Side-chain replacements in a minibinder against steroid delta-isomerase

The target is steroid delta-isomerase from Mycobacteriaceae.

Target sequence: MSSTSDDQIAEVIRRYVSLLATGSTDDLLELFAEDATVADPVGSDVRAGRNEIREFFSTLQQLERQTELVLLRVVGNEAAFSFTITFKVGDTPMRLQPIDTMTFDRDGKITSVRSYFAPTDLAEV

Starting binder sequence: GTFERFIRALVRFLRANGFPIDEEELRHMDEREYKEFIKRIKRRAEENGNDKELKELEALVKIIFQWIRFFYR

Co-folded model of the target and the binder:
């Protein structure tokens, strides 16, 4: 079966970060394996499978937000990256800079997302 | 802290849209109260053509409840 290259993984991550800001939930879900998991933040209830992941992203899709990839490292079928997400609470702009890890299957689909942040990582812009 | 400012900003946004609540009520909302609160916001949005601000408010309340439950419980 085909194996995933570092360039393929990097492209998926750049697309993931972009789709978080401007994409449809369906476009996001196409990046994921059917049995993928999302822990966001790590320690919260893990979302497993497409229905739960769709619901999570559908909530985020309601917010006006902007994202920017900051740093990315790929090793084998795993990656760690940091990005900013900026959104508004009424007229108050807020920023979060999570550190995420991802794993990938042989077809380059995301099999897990783990997002690391705490309340002290939230900032008012 | 900054999470406190997030809560405060959300309370102001909720008030501006006709959902008065104070910080203590929001921070101590149990799951039953949360579900009823979200239903009220969702119904109002639907009645107003899925108004953008009301949908944003719904999303923010969902997110903050998840964070309060995890980070403070």
């Amino acid at each position: 079966m085909s194996s995933t290259s570092d360039d393929q993984i990097a492209e998926v991550i750049r697309r993931y970060v972009s789709l978080l800001a401007t994409g449809s939930t369906d476009d996001l879900l196409e990046l994921f394996a059917e049995d993928a998991t999302v822990a966001d933040p790590v320690g919260s209830d893990v979302r497993a499978g497409r229905n739960e992941i769709r619901e999570f992203f559908s909530t985020l899709q309601q917010l006006e937000r902007q994202t920017e990839l900051v740093l990315l490292r790929v090793v084998g079928n795993e990656a760690a990256f940091s990005f900013t997400i900026t959104f508004k609470v009424g007229d108050t702009p807020m920023r979060l800079q999570p550190i995420d890890t991802m794993t990938f299957d042989r077809d380059g689909k995301i099999t897990s997302v783990r997002s690391y942040f705490a309340p002290t990582d939230l900032a008012e812009v | 802290g900054t999470f406190e400012r997030f809560i405060r900003a959300l309370v102001r946004f909720l008030r501006a849209n006709g959902f008065p609540i104070d910080e203590e009520e929001l921070r101590h909302m149990d799951e039953r109260e949360y579900k009823e609160f979200i239903k009220r916001i969702k119904r109002r949005a639907e009645e107003n053509g899925n108004d953008k601000e009301l949908k944003e408010l719904e999303a923010l309340v969902k997110i903050i409840f998840q964070w309060i439950r995890f980070f403070y419980r």

All structures and binding outcomes described here are computed predictions, and none has been measured.

Step 1. F6L+F71Y changes binder Phe6, which rests against target Phe87, Val89 and Leu122, and binder Phe71, which lies against target Pro41 and Phe117 to Pro119. The pair is predicted to strengthen binding and becomes the running best. Leu6 trades Phe87 for Met94, while Tyr71 adds a hydrogen bond to the Phe117 backbone. That bond plausibly helps, although neither replacement is tested alone.

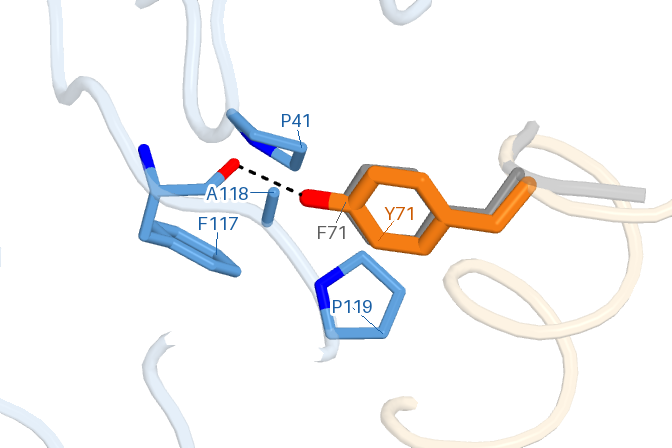
F71Y beside target Pro41, Phe117, Ala118 and Pro119, with the old side chain gray, the new one orange and target residues blue. Dashes in these pictures mark polar contacts in a single prediction; the text counts only contacts that most of the models share.

Step 2. In A59E+Y71F, the outgoing Ala59 touches target Thr59, Gln62 and Leu63, and Tyr71 holds the backbone bond to Phe117. Binding is predicted to weaken, so the pair is dropped. Phe71 loses that bond and Pro41, Glu59 loses Leu63, and binder Lys62 leaves target Thr59. Either the missing hydroxyl or a charge beside nonpolar Leu63 could be responsible.

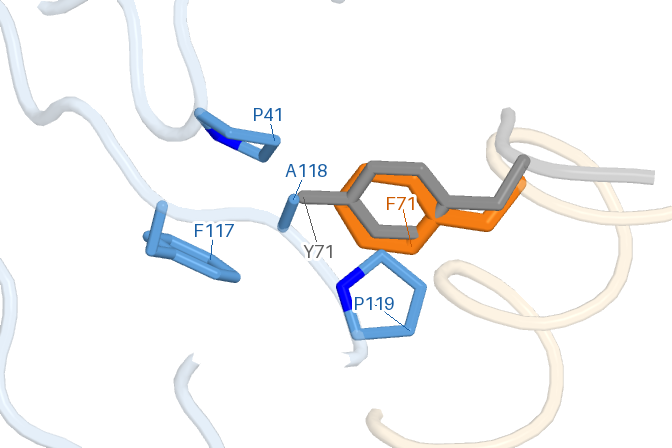
Y71F with target Pro41, Phe117, Ala118 and Pro119.

Step 3. E56D+I63V shortens binder Glu56, near the like charge of target Glu64, and binder Ile63, which contacts target Thr59. The prediction is weaker binding, and the running best stands. Both new residues only graze the target, and binder Ala59 also loses Thr59, suggesting that shorter side chains leave this patch underfilled.

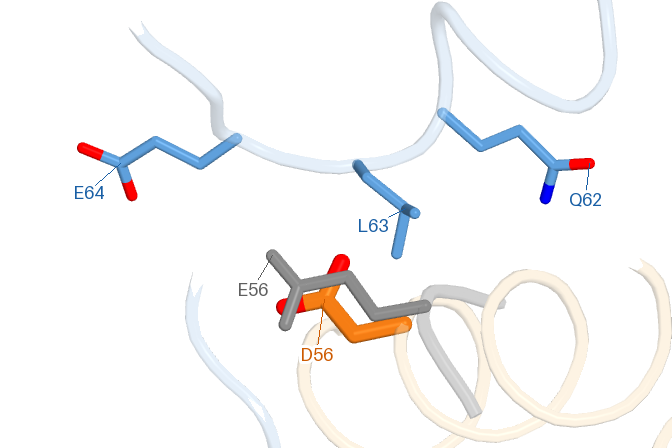
E56D with target Gln62, Leu63 and Glu64.

Step 4. L6Q+F13S replaces Leu6, set against target Val89, Met94 and Leu122, and Phe13, which covers target Gly90. This is predicted to weaken binding greatly and is discarded. Gln6 keeps the same neighbors, but Ser13 hardly reaches Gly90. Binder Ala9 and Arg12 lose target Thr92, and Leu10 loses Val89. The polar replacements appear to loosen the first helix from a largely hydrophobic surface.

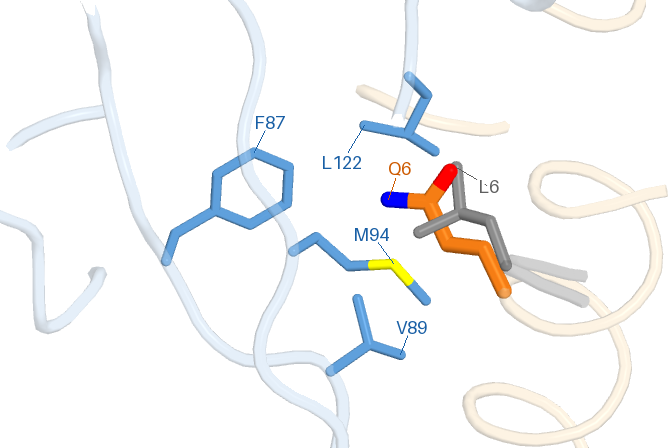
L6Q with target Phe87, Val89, Met94 and Leu122.

Step 5. F37L+F70L alters Phe37, which has no lasting target contact, and Phe70, which lies over target Pro41, Gly43 and Ser44. Predicted binding is essentially unchanged, and the pair is not kept. Leu70 gives up Ser44, while binder Trp67 gains Pro41 and Phe87. A smaller hydrophobic residue seems adequate at position 70.

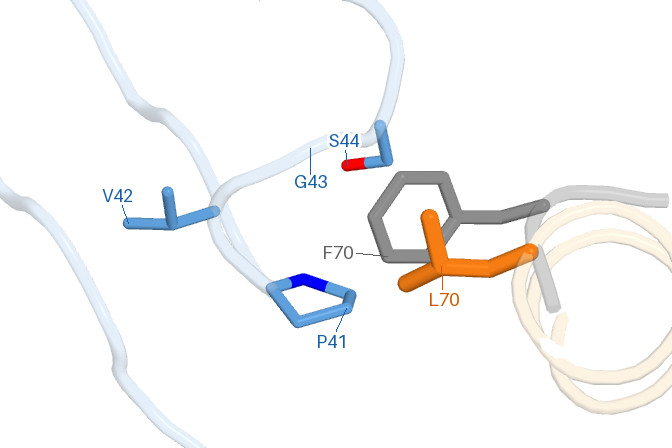
F70L with target Pro41, Val42, Gly43 and Ser44.

Step 6. A9L+E56L changes Ala9, next to target Val89 and Thr92, and Glu56, near target Glu64. A large weakening of binding is predicted, leaving the running best in place. Leu56 meets Leu63, and new salt bridges form elsewhere. Leu9 retains its neighbors, but binder Leu10 loses Val89 and Arg12 loses its hydrogen bond to Thr92. Extra bulk at position 9 may wedge the helix away.

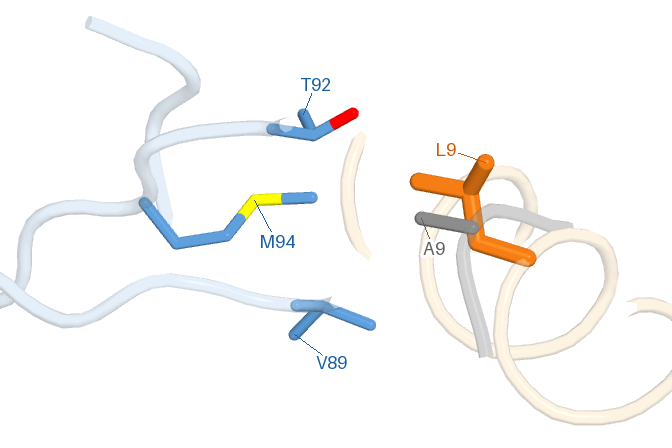
A9L with target Val89, Thr92 and Met94.

Step 7. L6E+Y71H acts on Leu6, among target Val89, Met94 and Leu122, and Tyr71, which spans target Pro41 and Phe117 to Pro119. The pair is predicted to weaken binding and is set aside. Glu6 loses Val89, His71 retains only Pro119, and binder Arg5 loses its salt bridge to Glu124. Charge probably suits the nonpolar site poorly, and histidine does not reproduce the tyrosine's backbone bond.

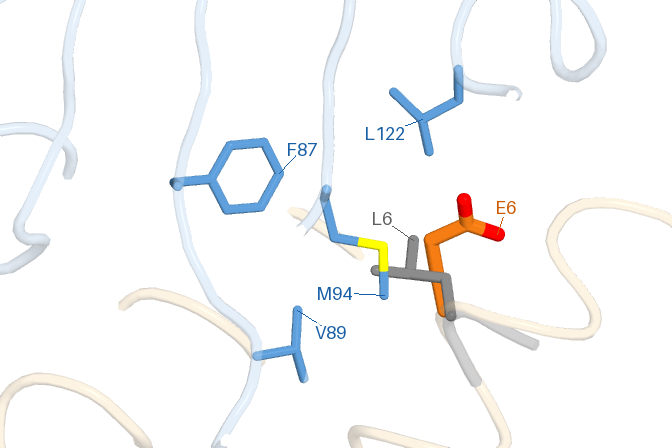
L6E with target Phe87, Val89, Met94 and Leu122.

Step 8. L6E+E56G combines the same replacement of Leu6 with removal of the Glu56 side chain near target Glu64. Predicted binding weakens, and the running best is retained. Gly56 makes only faint contact. As in step 7, Glu6 loses Val89 and binder Thr2 leaves target Leu122 and Ala123. This recurrence implicates Glu6, though glycine may also destabilize its helix.

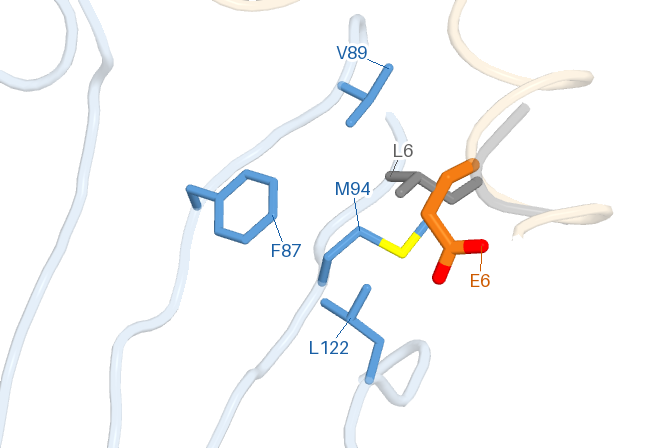
L6E with target Phe87, Val89, Met94 and Leu122.

Step 9. E56Q+F70G neutralizes Glu56 beside target Glu64 and strips Phe70 of the ring that covers target Pro41, Gly43 and Ser44. Weaker binding is predicted, and neither is carried forward. Both new residues merely brush the target. Binder Gln66 switches its hydrogen bonding from Arg47 to Asp45, and Tyr71 loses its bond to Phe117. Uncovering the Pro41 loop is the likelier cost.

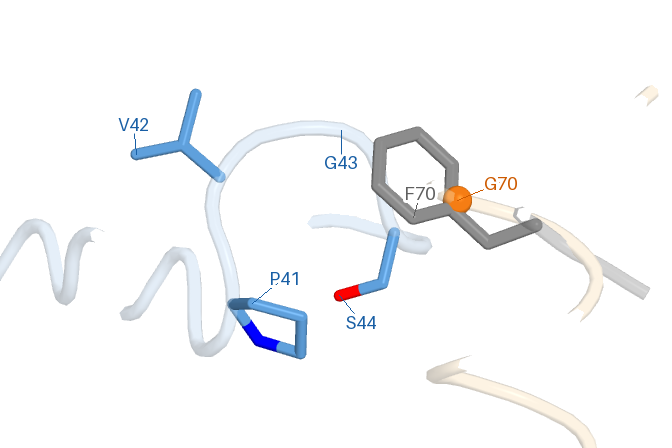
F70G with target Pro41, Val42, Gly43 and Ser44.

Step 10. A9G+L60M changes Ala9, against target Val89 and Thr92, and Leu60, against target Leu63, Phe87 and Val89. Binding is predicted to weaken sharply, so the pair is discarded. Met60 keeps those partners, whereas Gly9 scarcely reaches Val89 and the bond from binder Arg12 to Thr92 disappears. Together with step 6, this suggests that alanine is the fitting size at position 9, although Met60 may share the cost.

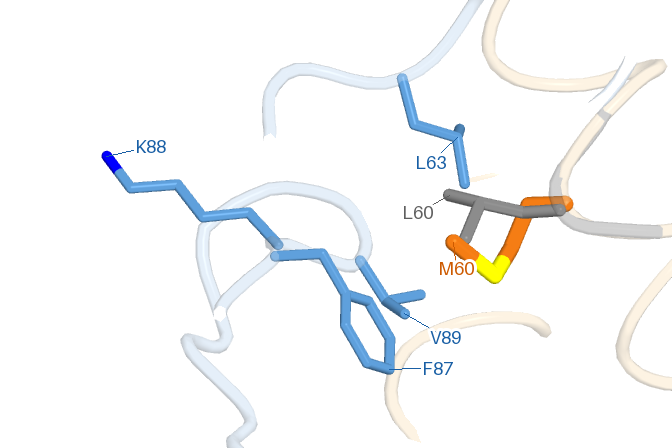
L60M with target Leu63, Phe87, Lys88 and Val89.

Step 11. F3L+E56Q replaces Phe3, which rests on target Pro119, and Glu56, close to target Glu64. No appreciable change in binding is predicted, and the running best stays. Leu3 still meets Pro119, and Gln56 lightly touches Gln62 to Glu64. The ring at position 3 seems dispensable, and removing the like charge brings no evident gain here.

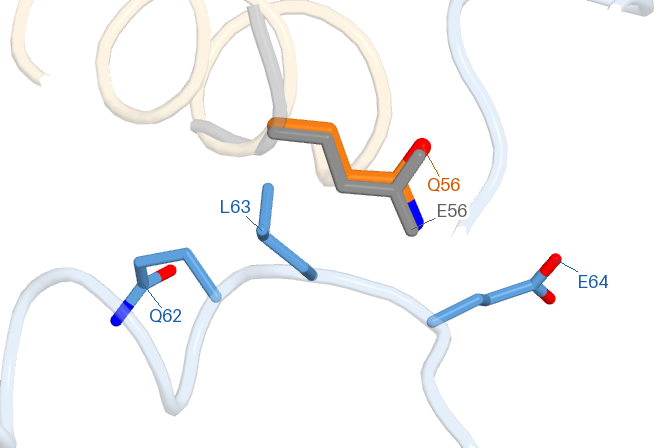
E56Q with target Gln62, Leu63 and Glu64.

Step 12. L60F+W67I exchanges Leu60, among target Leu63, Phe87 and Val89, and Trp67, which contacts target Leu96 and Phe117. The result is a large predicted weakening of binding, and the pair is dropped. Phe60 adds Lys88, but Ile67 trades its former partners for Pro119, and binder Phe70 loses Pro41. Crowding at position 60 or a poor fit of beta-branched isoleucine could displace the helix.

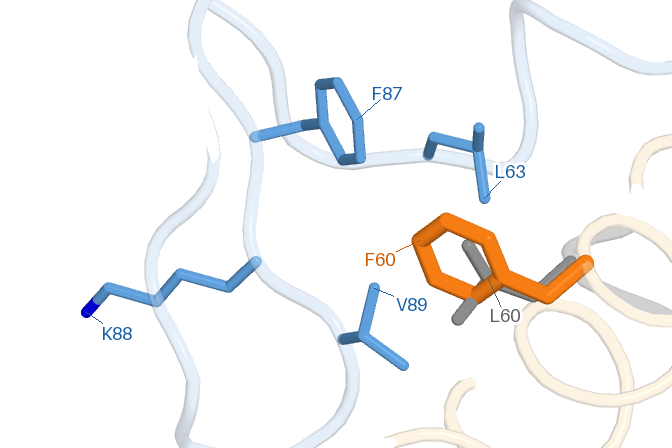
L60F with target Leu63, Phe87, Lys88 and Val89.

Step 13. T2G+E56Q removes the side chain of Thr2, which contacts target Leu122 and Ala123, and neutralizes Glu56 near target Glu64. Binding is predicted to strengthen, making this the running best. Gly2 and Gln56 touch the target only lightly. Binder Phe13 gains Val89 as Leu6 loses it, and Ala59 loses Leu63. Charge relief may contribute, but Gln56 brought no gain in the pairs of steps 9 and 11, and the contacts offer no clear explanation.

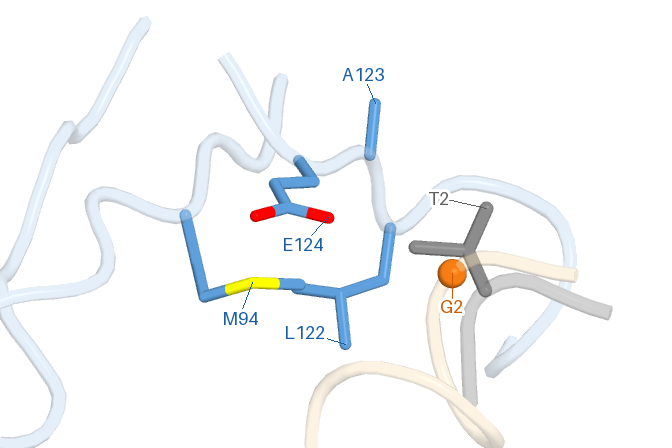
T2G with target Met94, Leu122, Ala123 and Glu124.

Step 14. F13V+Q56Y changes Phe13, now over target Val89 and Gly90, and Gln56, which skims target Gln62 to Glu64. The pair is predicted to weaken binding markedly and is not kept. Tyr56 meets Leu63 and Glu64 and hydrogen-bonds to the Lys88 backbone. Val13, however, hardly reaches its partners, while binder Leu10 loses Val89 and Leu60 loses Phe87. As in step 4, losing the ring at position 13 is a plausible cause.

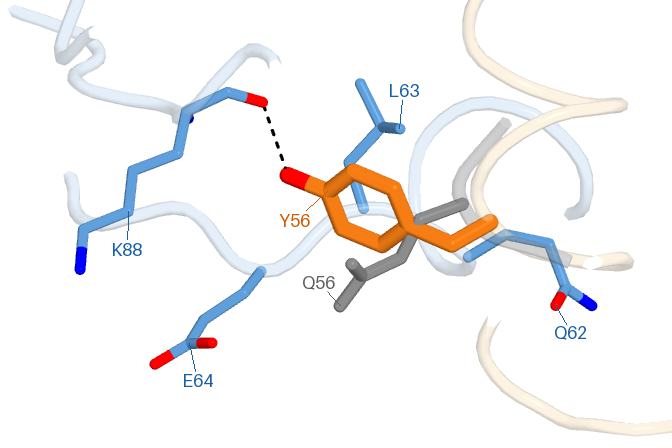
Q56Y with target Gln62, Leu63, Glu64 and Lys88.

Step 15. E24Q+K39A neutralizes Glu24 and Lys39, in the binder's second and third helices, neither in steady contact with the target. Predicted binding stays about level, and the running best is unchanged. The new residues also remain clear of the interface, which probably explains the result.

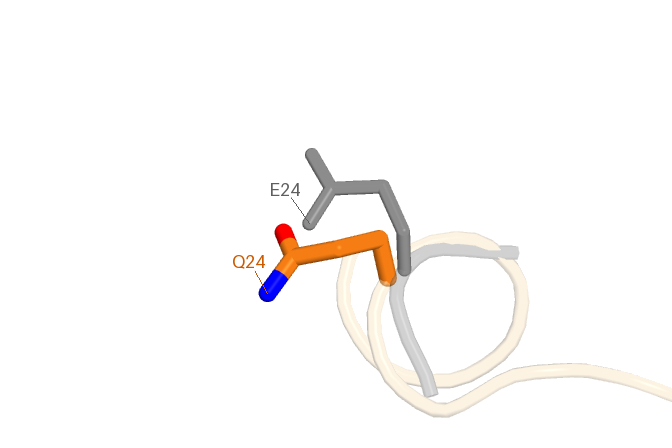
E24Q, with no target residue near enough to draw.

Step 16. G1D+W67L replaces Gly1, which has no stable target contact, and Trp67, now against target Phe117 and Leu122. The pair is predicted to leave binding much the same and is not adopted. Asp1 grazes Thr120, and Leu67 keeps Phe117. Unlike isoleucine in step 12, leucine preserves that contact, which may matter more than having an aromatic ring.

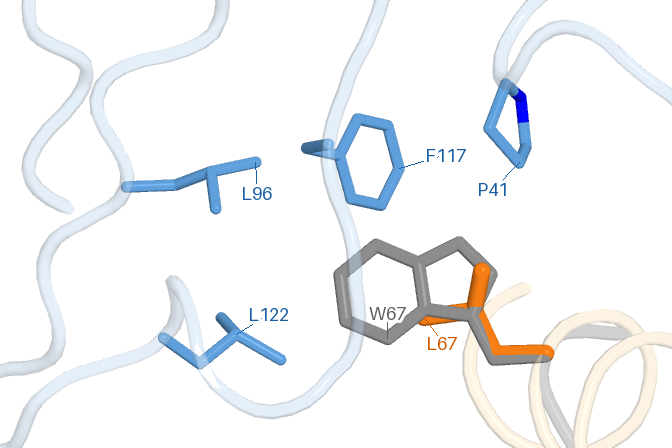
W67L with target Pro41, Leu96, Phe117 and Leu122.

Step 17. I63S+F70L changes binder Ile63, against target Thr59, and Phe70, over target Pro41, Gly43 and Ser44. Much weaker binding is predicted, and the running best stands. Ser63 makes no steady contact, Leu70 keeps only Gly43, and binder Tyr71 loses Pro41 and Phe117, including the hydrogen bond. Because F70L was tolerated in step 5, the loss of hydrophobic bulk at position 63 is the likelier cause.

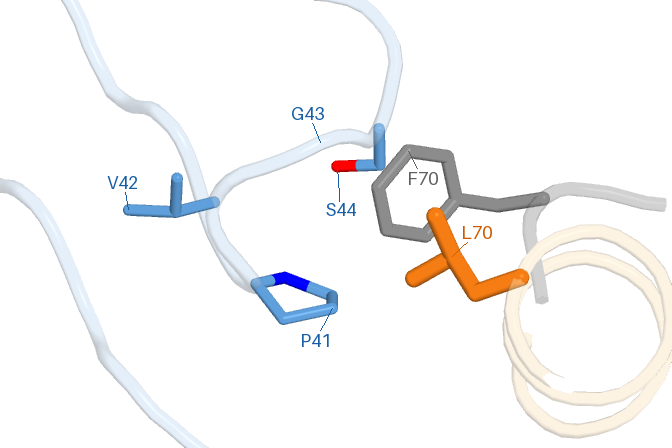
F70L with target Pro41, Val42, Gly43 and Ser44.

Step 18. I7V+E58L alters Ile7 and Glu58, which lie in the interface helices without steadily touching the target. Binding is predicted to be about the same, and the pair is not kept. Val7 and Leu58 make no lasting contact either, consistent with a minor role.

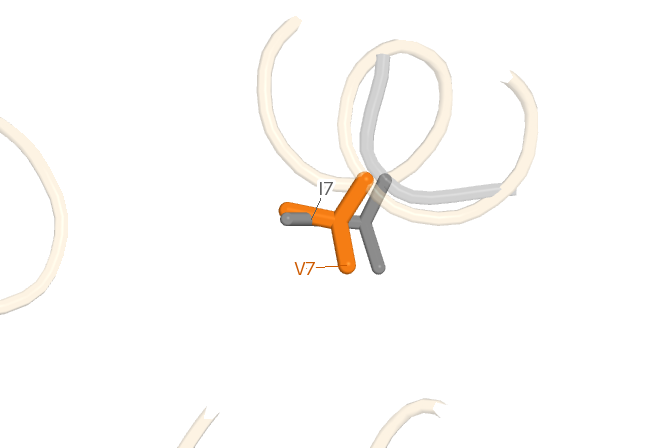
I7V, with no target residue near enough to draw.

The overall best is the design from step 13, carrying T2G+F6L+E56Q+F71Y. It is predicted to bind more strongly than the starting design, with a confidently modelled interface.

Final binder sequence: GGFERLIRALVRFLRANGFPIDEEELRHMDEREYKEFIKRIKRRAEENGNDKELKQLEALVKIIFQWIRFYYR

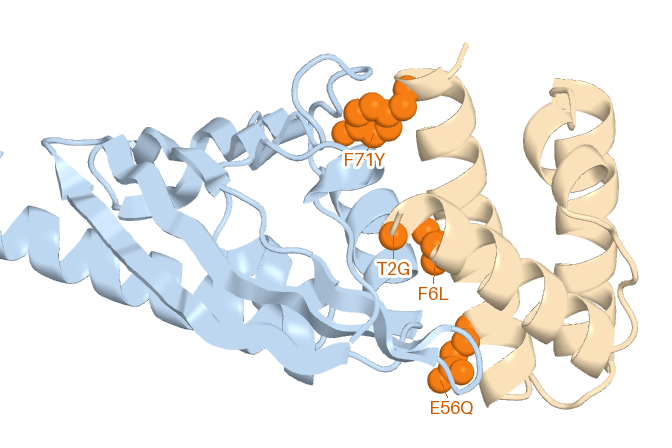
The whole final complex, with the target pale blue, the binder pale orange and side chains that differ from the start as orange spheres.

The predictions favor a mostly hydrophobic face on the binder's first and fourth helices, though the paired replacements make each preference an inference. In the first helix, they favor nonpolar Leu6 near target Met94, small Ala9 against Val89 and Thr92, and large Phe13 over Val89 and Gly90. Leu10 beside Val89, the Arg12 hydrogen bond to Thr92 and the Arg5 salt bridge to Glu124 complete this side.

In the fourth helix, they favor Ala59 and Ile63 against target Thr59, Leu60 among Leu63, Phe87 and Val89, and Tyr71 bonded to the Phe117 backbone. Positions 67 and 70 appear to need hydrophobic side chains facing Phe117 and the Pro41 loop, with leucine tolerated in some pairings. Gly2 and neutral Gln56 are favored together. The predictions disfavor polar or charged residues at position 6, resizing Ala9, shrinking Phe13 or Ile63, glycine at position 70, and new contacts gained at the expense of this core.